User: What surface does this minibinder cover on its target, a MogA/MoaB family molybdenum cofactor biosynthesis protein?

Target: MKTQPKLGASLHAVVITVSDRSARGEREDQSGPAAVDALADAGIPCGPARVVPDGVESVSGAIAAALGDGSRLIITTGGTGVAPRDLTPEGTRPLLRTLLPGISERMRQVNAATIPTAVLSRGIAGIADSVGNRGALVVNLPGSVGGVLDGVTLLAPLVRHVIDQLDGGDH

Starting binder: MSKEDIREFGRKLYKNYLENAEEPDTEGMKEILRETLEELMEKYHGDDFDDDIDDIMDDLDELD

Modelled complex:
């Protein structure tokens, strides 16, 4: 049972899976549901993951729509490698007003302890403006289930602090 | 949520996009924003928003 409610009793969170094959129905999305379940276990419920294709415009569109929904936490999974269609950071960056590079650096460090190639991840994190003049935390996670679980484990204790700062700093 | 809040959301997002995108796709981002802003207007203000959306899109064109 969760005993620590968040400021502003409801947190609107969105998980976006970025994958050409999942968007075409050619591969079952495993990382999106894993992120949703891990967030729920941490007391941050959200709806089912939204699946979109790889690409700058696809990612930017999905994030913009989530910001328009009033989301305070937006997590992407997939598209953070070096393959030609891995463009999630490029679709994310233009929407951020503030970069939080320490989050992404820490996630790579934690994951690289067991998977050395994790240092190749190009994922970013930062703050975007959600509708209603509120800030939202946006974080790119790797496309693997393990990477998603590591990422949510790192993020969950930080989310309340970030939202508190965004809300308290605005007063 | 007021119409001015929706207008400010659209302008801030587009301005930040223009400042940070290396090779901006202004037509594509405006289409995304139009759809998002229309959903917001319908949710909070019903079906009388076509002029408001057109005004916001004009504001975005001025930022180009």
């Amino acid at each position: 049972m969760k005993t620590q409610p968040k400021l502003g009793a409801s947190l609107h969170a969105v998980v976006i899976t970025v994958s050409d094959r999942s968007a075409r129905g050619e591969r079952e999305d495993q990382s999106g549901p894993a992120a949703v379940d891990a967030l729920a276990d941490a007391g941050i419920p959200c709806g089912p993951a939204r699946v979109v294709p790889d690409g700058v415009e696809s990612v930017s569109g999905a994030i913009a729509a989530a910001l328009g929904d009033g989301s305070r936490l937006i997590i992407t999974t997939g598209g953070t490698g070096v393959a030609p269609r891995d463009l999630t950071p490029e679709g994310t960056r233009p929407l951020l007003r503030t970069l939080l590079p320490g989050i992404s650096e820490r996630m790579r460090q934690v994951n690289a302890a067991t998977i050395p190639t994790a240092v190749l991840s190009r994922g970013i994190a930062g703050i975007a403006d959600s509708v209603g003049n509120r800030g939202a935390l946006v974080v790119n996670l790797p496309g693997s289930v393990g990477g998603v679980l590591d990422g949510v484990t790192l993020l969950a204790p930080l989310v309340r602090h970030v939202i508190d700062q965004l809300d308290g700093g605005d007063h | 949520m007021s119409k001015e809040d929706i207008r400010e959301f659209g302008r801030k997002l587009y301005k930040n996009y223009l400042e940070n995108a290396e090779e901006p796709d202004t037509e594509g981002m405006k289409e995304i924003l139009r759809e998002t802003l229309e959903e917001l207007m319908e949710k909070y203000h019903g079906d009388d928003f076509d002029d408001d959306i057109d005004d916001i899109m004009d504001d975005l064109d001025e930022l180009d």

Advisor: Its first two helices lie across the target's helix from Glu57 to Gly68, the stretch from Arg93 to Arg97, and the strand and loop from Asp129 to Asn133. All structures and outcomes here are computed predictions about the interface, not measurements. Each design is compared with the parent, the best one so far.

User: The binder's Phe9 rests against the target's Leu67, Gly68, Ser130 and Val131. Would you expect F9A to loosen the hold?

Advisor: Yes, the predicted hold loosens greatly, and no reliable bound arrangement emerges. A methyl group probably cannot fill the space the ring covers.

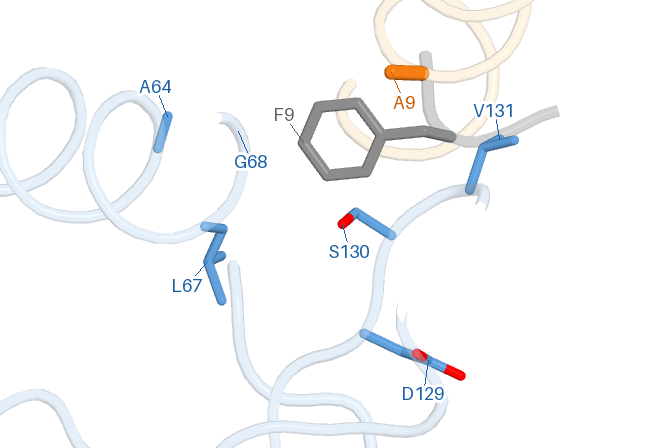
F9A beside the target's Leu67, Gly68 and Val131, with the old side chain gray, the new one orange and target residues blue. Only one of the repeated predictions is pictured each time, with dashes for its possible hydrogen bonds; the text follows the consensus of the predictions, so the two can differ.

User: Ala21, in a binder loop, touches the target's Pro94. If we make A21M, do we lose affinity?

Advisor: No, we gain predicted affinity, and this becomes the parent. Met21 reaches the target's Arg93. The binder's Asn16 also trades hydrogen bonds with the backbone of target Pro94 and Leu95 for one with Asp129, so the gain may reflect a broader resettling.

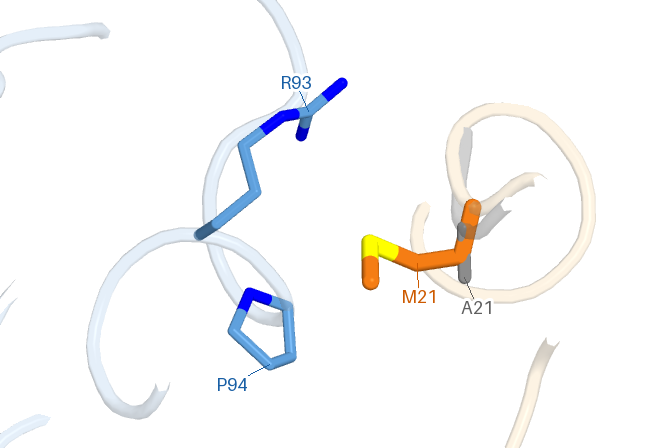
A21M near the target's Arg93 and Pro94, with the old binder overlaid on the new pose.

User: Asn16 touches the target's Arg97 and bonds to Asp129, while Thr36 meets its Ala64. Is N16A+T36E a gain-of-affinity change?

Advisor: No, predicted affinity drops sharply, with no dependable pose. Alanine gives up a hydrogen bond and glutamate brings charge to a nonpolar patch; either could be responsible.

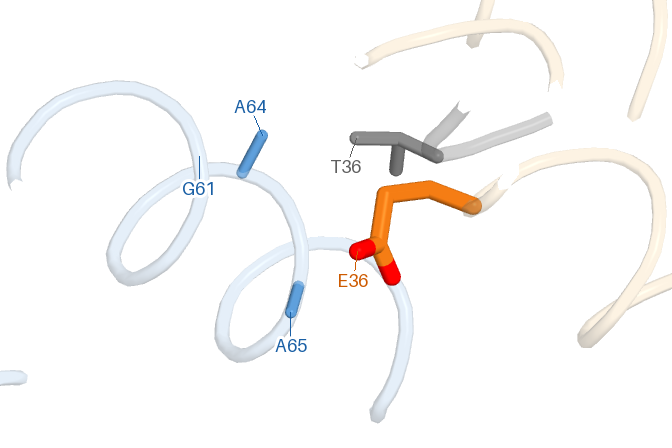
T36E by the target's Gly61, Ala64 and Ala65.

User: Met1 touches the target's Val131, Leu40 its Gly68, and Phe9 both, along with Leu67 and Ser130. Would you expect M1L+F9L+L40M to loosen the hold?

Advisor: Yes, it is predicted to loosen badly, leaving the binder's placement uncertain. All three swaps stay hydrophobic, so shape seems to matter, though their effects cannot be separated.

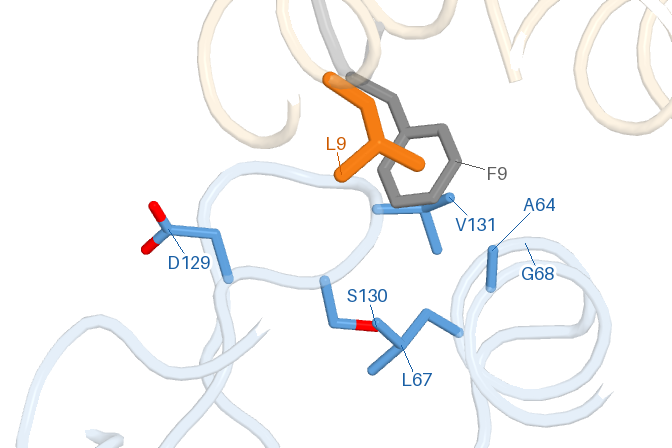
F9L among the target's Leu67, Gly68, Ser130 and Val131.

User: Leu13 contacts the target's Leu95, Tyr17 its Pro94, and Ile32 its Glu57 and Ser60. If we make L13Y+Y17N+I32A, do we lose affinity?

Advisor: Yes, computed affinity falls steeply, and no trustworthy pose appears. Tyrosine may crowd position 13, while the two smaller residues may leave gaps.

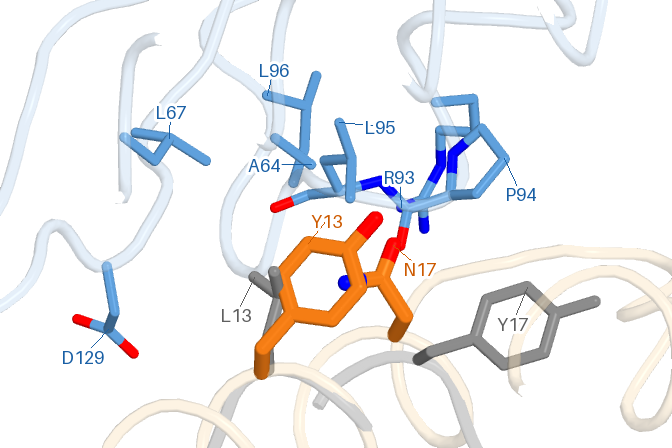
L13Y and Y17N on the parent's pose, near the target's Ala64, Pro94 and Leu95.

User: Is L13E alone, replacing the leucine against the target's Leu95, a gain-of-affinity swap?

Advisor: No, it greatly reduces predicted affinity, and the binder finds no convincing position. Burying a carboxylate against nonpolar side chains is probably costly.

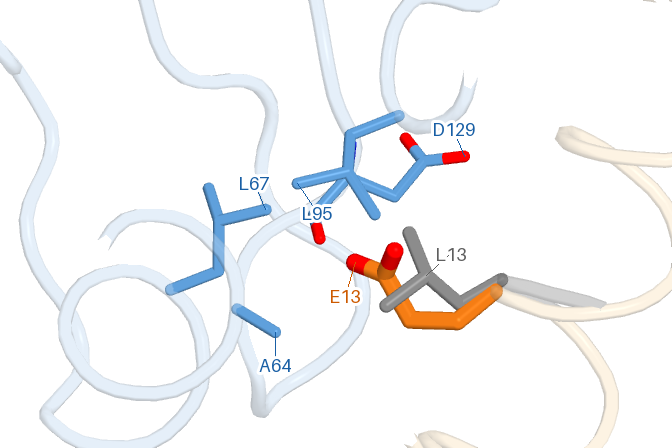
L13E on the parent's pose, near the target's Ala64, Leu67 and Leu95.

User: Phe9 sits by the target's Leu67 and Val131, and Asn20's backbone bonds to its Arg93. Would you expect F9S+N20D to loosen the hold?

Advisor: Yes, the modelled hold is far looser, with no settled pose. Losing the ring could be enough, as with alanine, so this says little about Asp20.

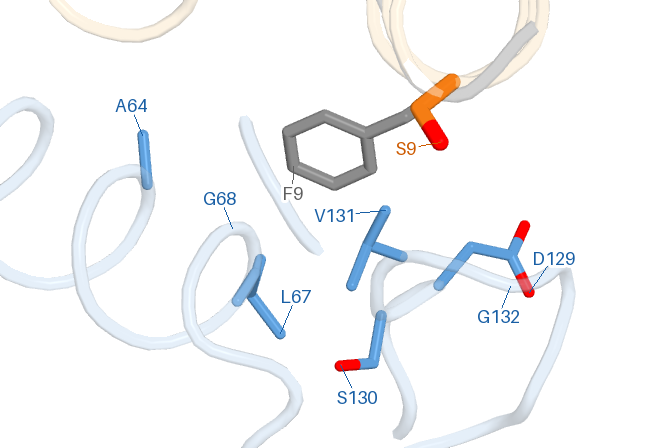
F9S on the parent's pose, near the target's Leu67, Gly68 and Val131.

User: If we make F9Y, at that same contact with the target's Leu67, Gly68, Ser130 and Val131, do we lose affinity?

Advisor: Yes, predicted affinity falls heavily, and the pose becomes unreliable. Only a hydroxyl is added, which suggests the site lacks either room or a partner for it.

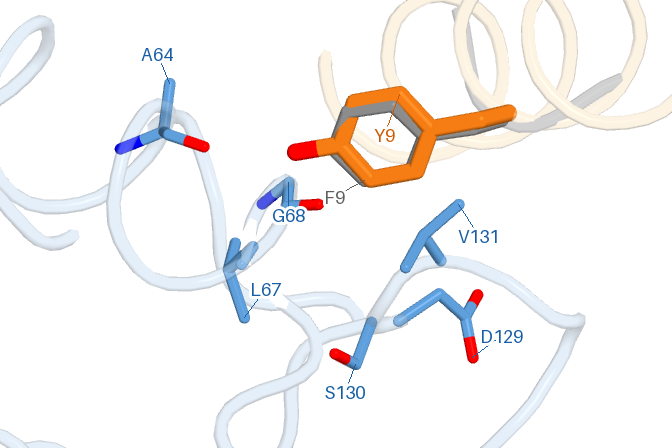
F9Y on the parent's pose, near the target's Leu67, Ser130 and Val131.

User: Asn16 lies against the target's Arg97 and hydrogen bonds to Asp129. Is N16R a gain-of-affinity swap?

Advisor: Yes, predicted affinity improves, making this the parent. Arg16 stretches along the target's Leu95, Leu96 and Arg97 and forms a salt bridge with Asp129. Its long stem and charged tip likely both help. The binder's Leu13 also regains target Ala64, while Met21 leaves Arg93.

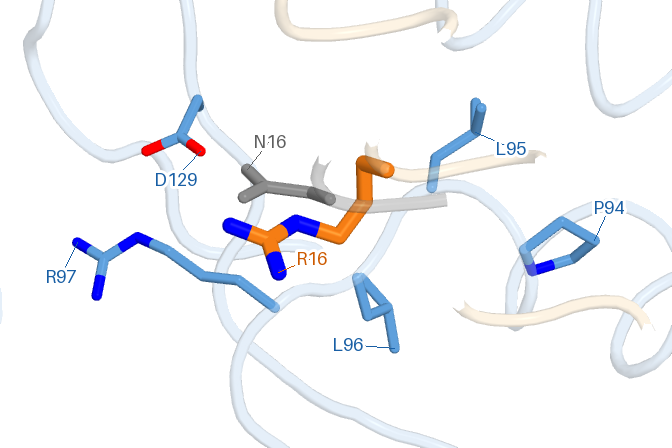
N16R beside the target's Leu95, Leu96, Arg97 and Asp129.

User: Glu8 only grazes the target's Asn133, and Ile32 touches its Glu57. Would you expect E8L+I32Q to loosen the hold?

Advisor: Yes, the predicted hold is much looser. Leu8 makes no lasting contact, and Gln32 sits against the target's Gly61. A polar side chain may suit that helix face poorly, but the contacts don't clearly explain so large a loss.

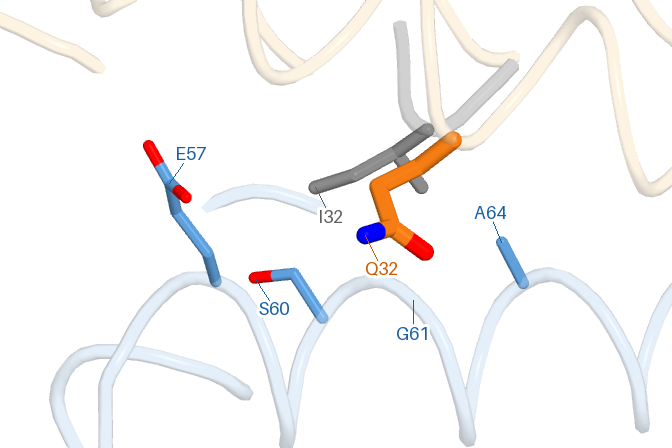
I32Q by the target's Glu57, Ser60, Gly61 and Ala64.

User: Thr36 just brushes the target's Gly61, Ala64 and Ala65, while Glu39 and His45 have no stable contact. If we make T36I+E39K+H45F, do we lose affinity?

Advisor: No, the prediction is a gain, and all three carry forward. Ile36 settles onto the target's Ala64 and Ala65, Lys39 forms a salt bridge with its Asp69, and Phe45 stays clear. Better nonpolar cover and charge pairing are both plausible causes, despite Asn20 losing its bonds to target Arg93.

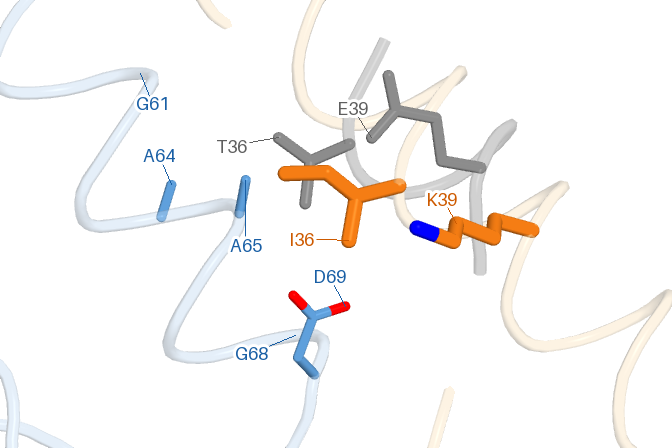
T36I and E39K along the target's Ala64, Ala65 and Asp69.

User: Phe9 still meets the target's Leu67 and Val131, Met21 now its Val56 and Pro94, and Ile36 the two alanines. Is F9N+M21F+I36N a gain-of-affinity change?

Advisor: No, computed affinity is far lower, without a credible pose. Two hydrophobic contacts turn polar, a likely cause that obscures any effect of Phe21.

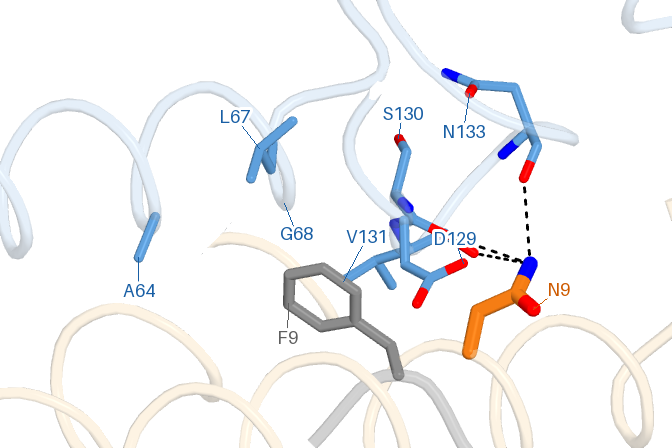
F9N near the target's Leu67, Gly68, Ser130 and Val131.

User: Phe9 covers its usual patch, Arg16 pairs with the target's Asp129, and Asn20 bonds to the backbone of its Pro94 and Leu96. Would you expect F9V+R16F+N20A to loosen the hold?

Advisor: Yes, the modelled hold weakens drastically, and the pose is uncertain. The ring at 9, a salt bridge and hydrogen bonds vanish together, so no single swap takes the blame.

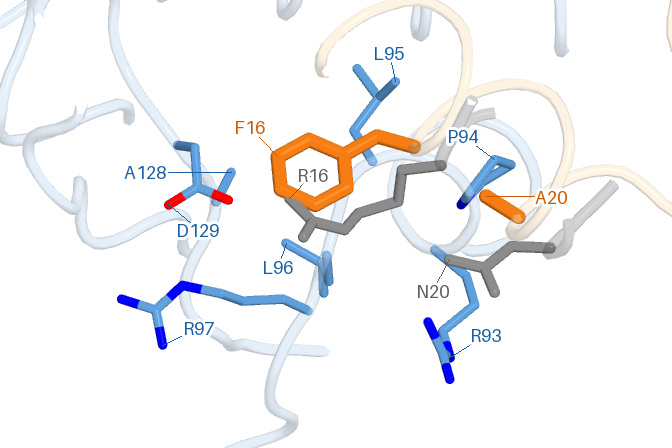
R16F and N20A on the parent's pose, near the target's Pro94, Leu96 and Asp129.

User: Met1 and Phe9 share the target's Val131, with Phe9 also on Leu67, Gly68 and Ser130. If we make M1R+F9H, do we lose affinity?

Advisor: Yes, predicted affinity falls a long way. His9 keeps the same neighbors and even bonds to the backbone of target Gly68, while Arg1 stays on Val131 but approaches the target's Arg134. Charge repulsion or the more polar ring may outweigh the new bond.

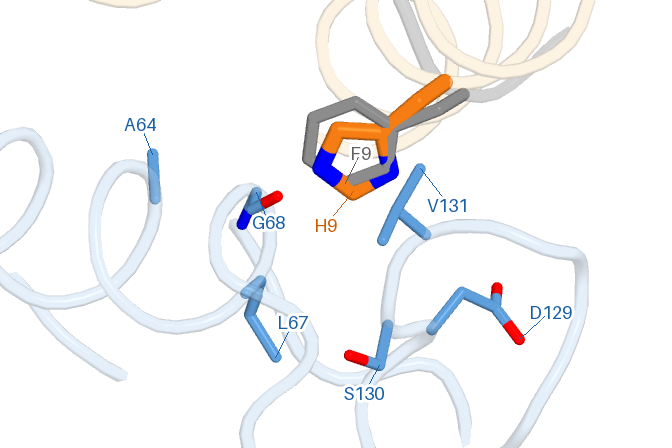
F9H against the target's Leu67, Gly68, Ser130 and Val131.

User: Lys12 and Arg16 both pair with the target's Asp129, Lys12 also bonds to its Asn133, and Tyr17 touches its Leu95. Is K12E+R16K+Y17L a gain-of-affinity change?

Advisor: No, predicted affinity is greatly reduced. Glu12 disengages, Lys16 lies on the target's Pro94 and Leu95, and Leu17 keeps Leu95. Both salt bridges to Asp129 are gone, the likeliest explanation.

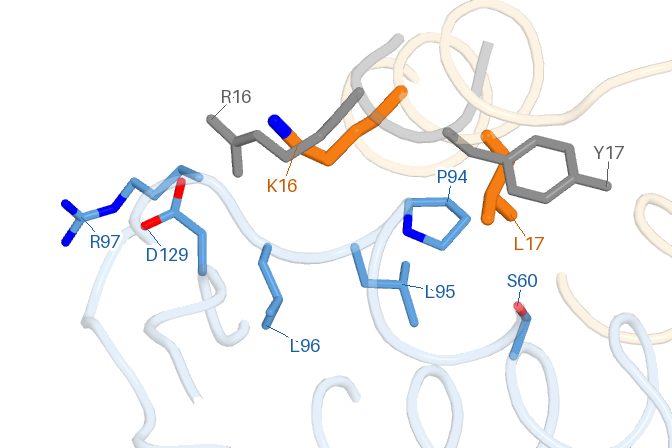
R16K and Y17L near the target's Pro94, Leu95 and Asp129.

User: Would you expect K12N+R16F, again replacing both partners of the target's Asp129, to loosen the hold?

Advisor: Yes, the computed hold is far weaker, with no clear bound position. Neither replacement is charged, which supports the idea that Asp129 needs a positive partner.

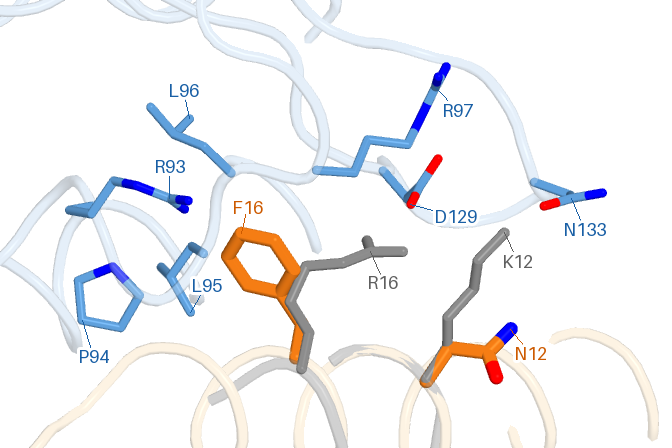
R16F and K12N on the parent's pose, near the target's Arg97, Asp129 and Asn133.

User: Met21 touches the target's Val56 and Pro94, while Asp54, in the binder's third helix, has no regular contact. If we make M21A+D54E, do we lose affinity?

Advisor: No, we gain predicted affinity, and this becomes the parent. Ala21 keeps the target's Pro94, and Glu54 stays off the interface. The contacts don't explain the gain. Methionine helped earlier, so its value may depend on its surroundings, or Glu54 may act indirectly.

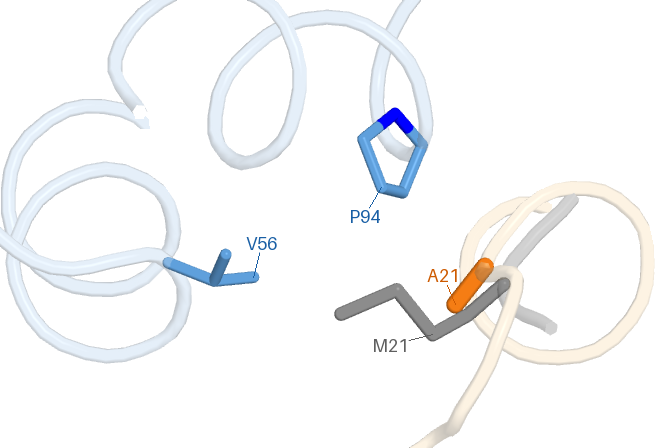
M21A beside the target's Val56 and Pro94.

User: Asp50, also in the third helix, makes no steady contact. Is D50E a gain-of-affinity swap?

Advisor: No, predicted affinity is about the same, so the parent stays. Glu50 keeps the charge and likewise stays away from the target, probably leaving little to change.

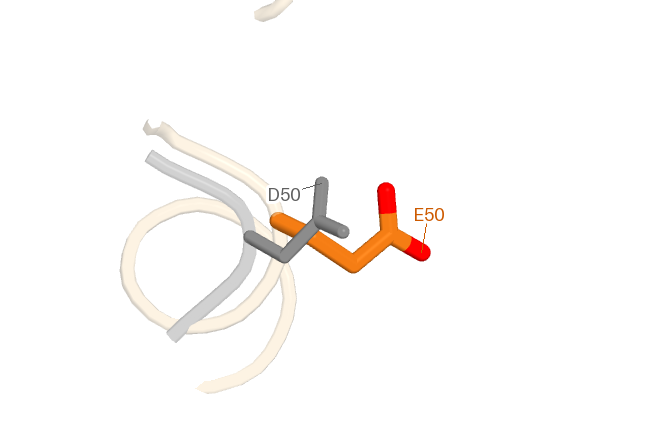
D50E, with no target residue close enough to draw.

User: Which design comes out best, and what does this target want?

Advisor: The best carries N16R+T36I+E39K+H45F+D54E, with position 21 back to alanine. Its interface is confidently modelled, and its predicted binding is far better than the start's.

Final binder: MSKEDIREFGRKLYKRYLENAEEPDTEGMKEILREILEKLMEKYFGDDFDDDIEDIMDDLDELD

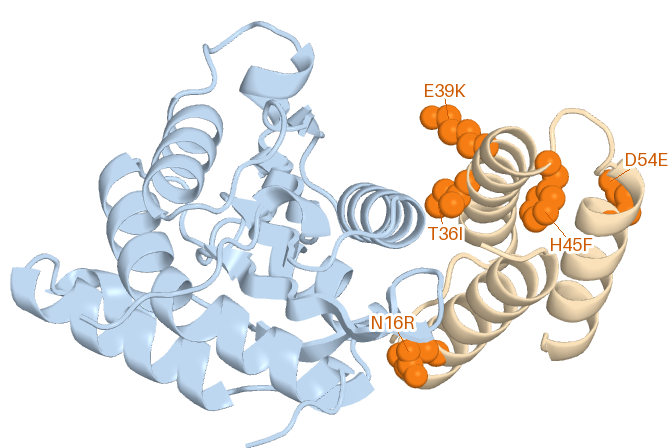
The final complex, with the target pale blue, the binder pale orange and side chains that differ from the start as orange spheres.

The predictions favor phenylalanine at binder position 9, against the target's Leu67, Gly68, Ser130 and Val131. Every design replacing it fares far worse, including the lone alanine and tyrosine swaps. They favor nonpolar leucine at 13, over target Ala64 and Leu95, and positive side chains near Asp129: lysine at 12 and especially arginine at 16, despite the target's nearby Arg97.

Support is weaker for residues changed only in groups: Ile32 and Ile36 on the target's Gly61, Ala64 and Ala65, and Tyr17 and Asn20 around its Pro94. Lys39's salt bridge does not persist in the final model, and position 21 shows no consistent preference.

The predictions argue against shrinking the ring at 9 or making it polar, placing charge at 13, and stripping Asp129 of its positive partners.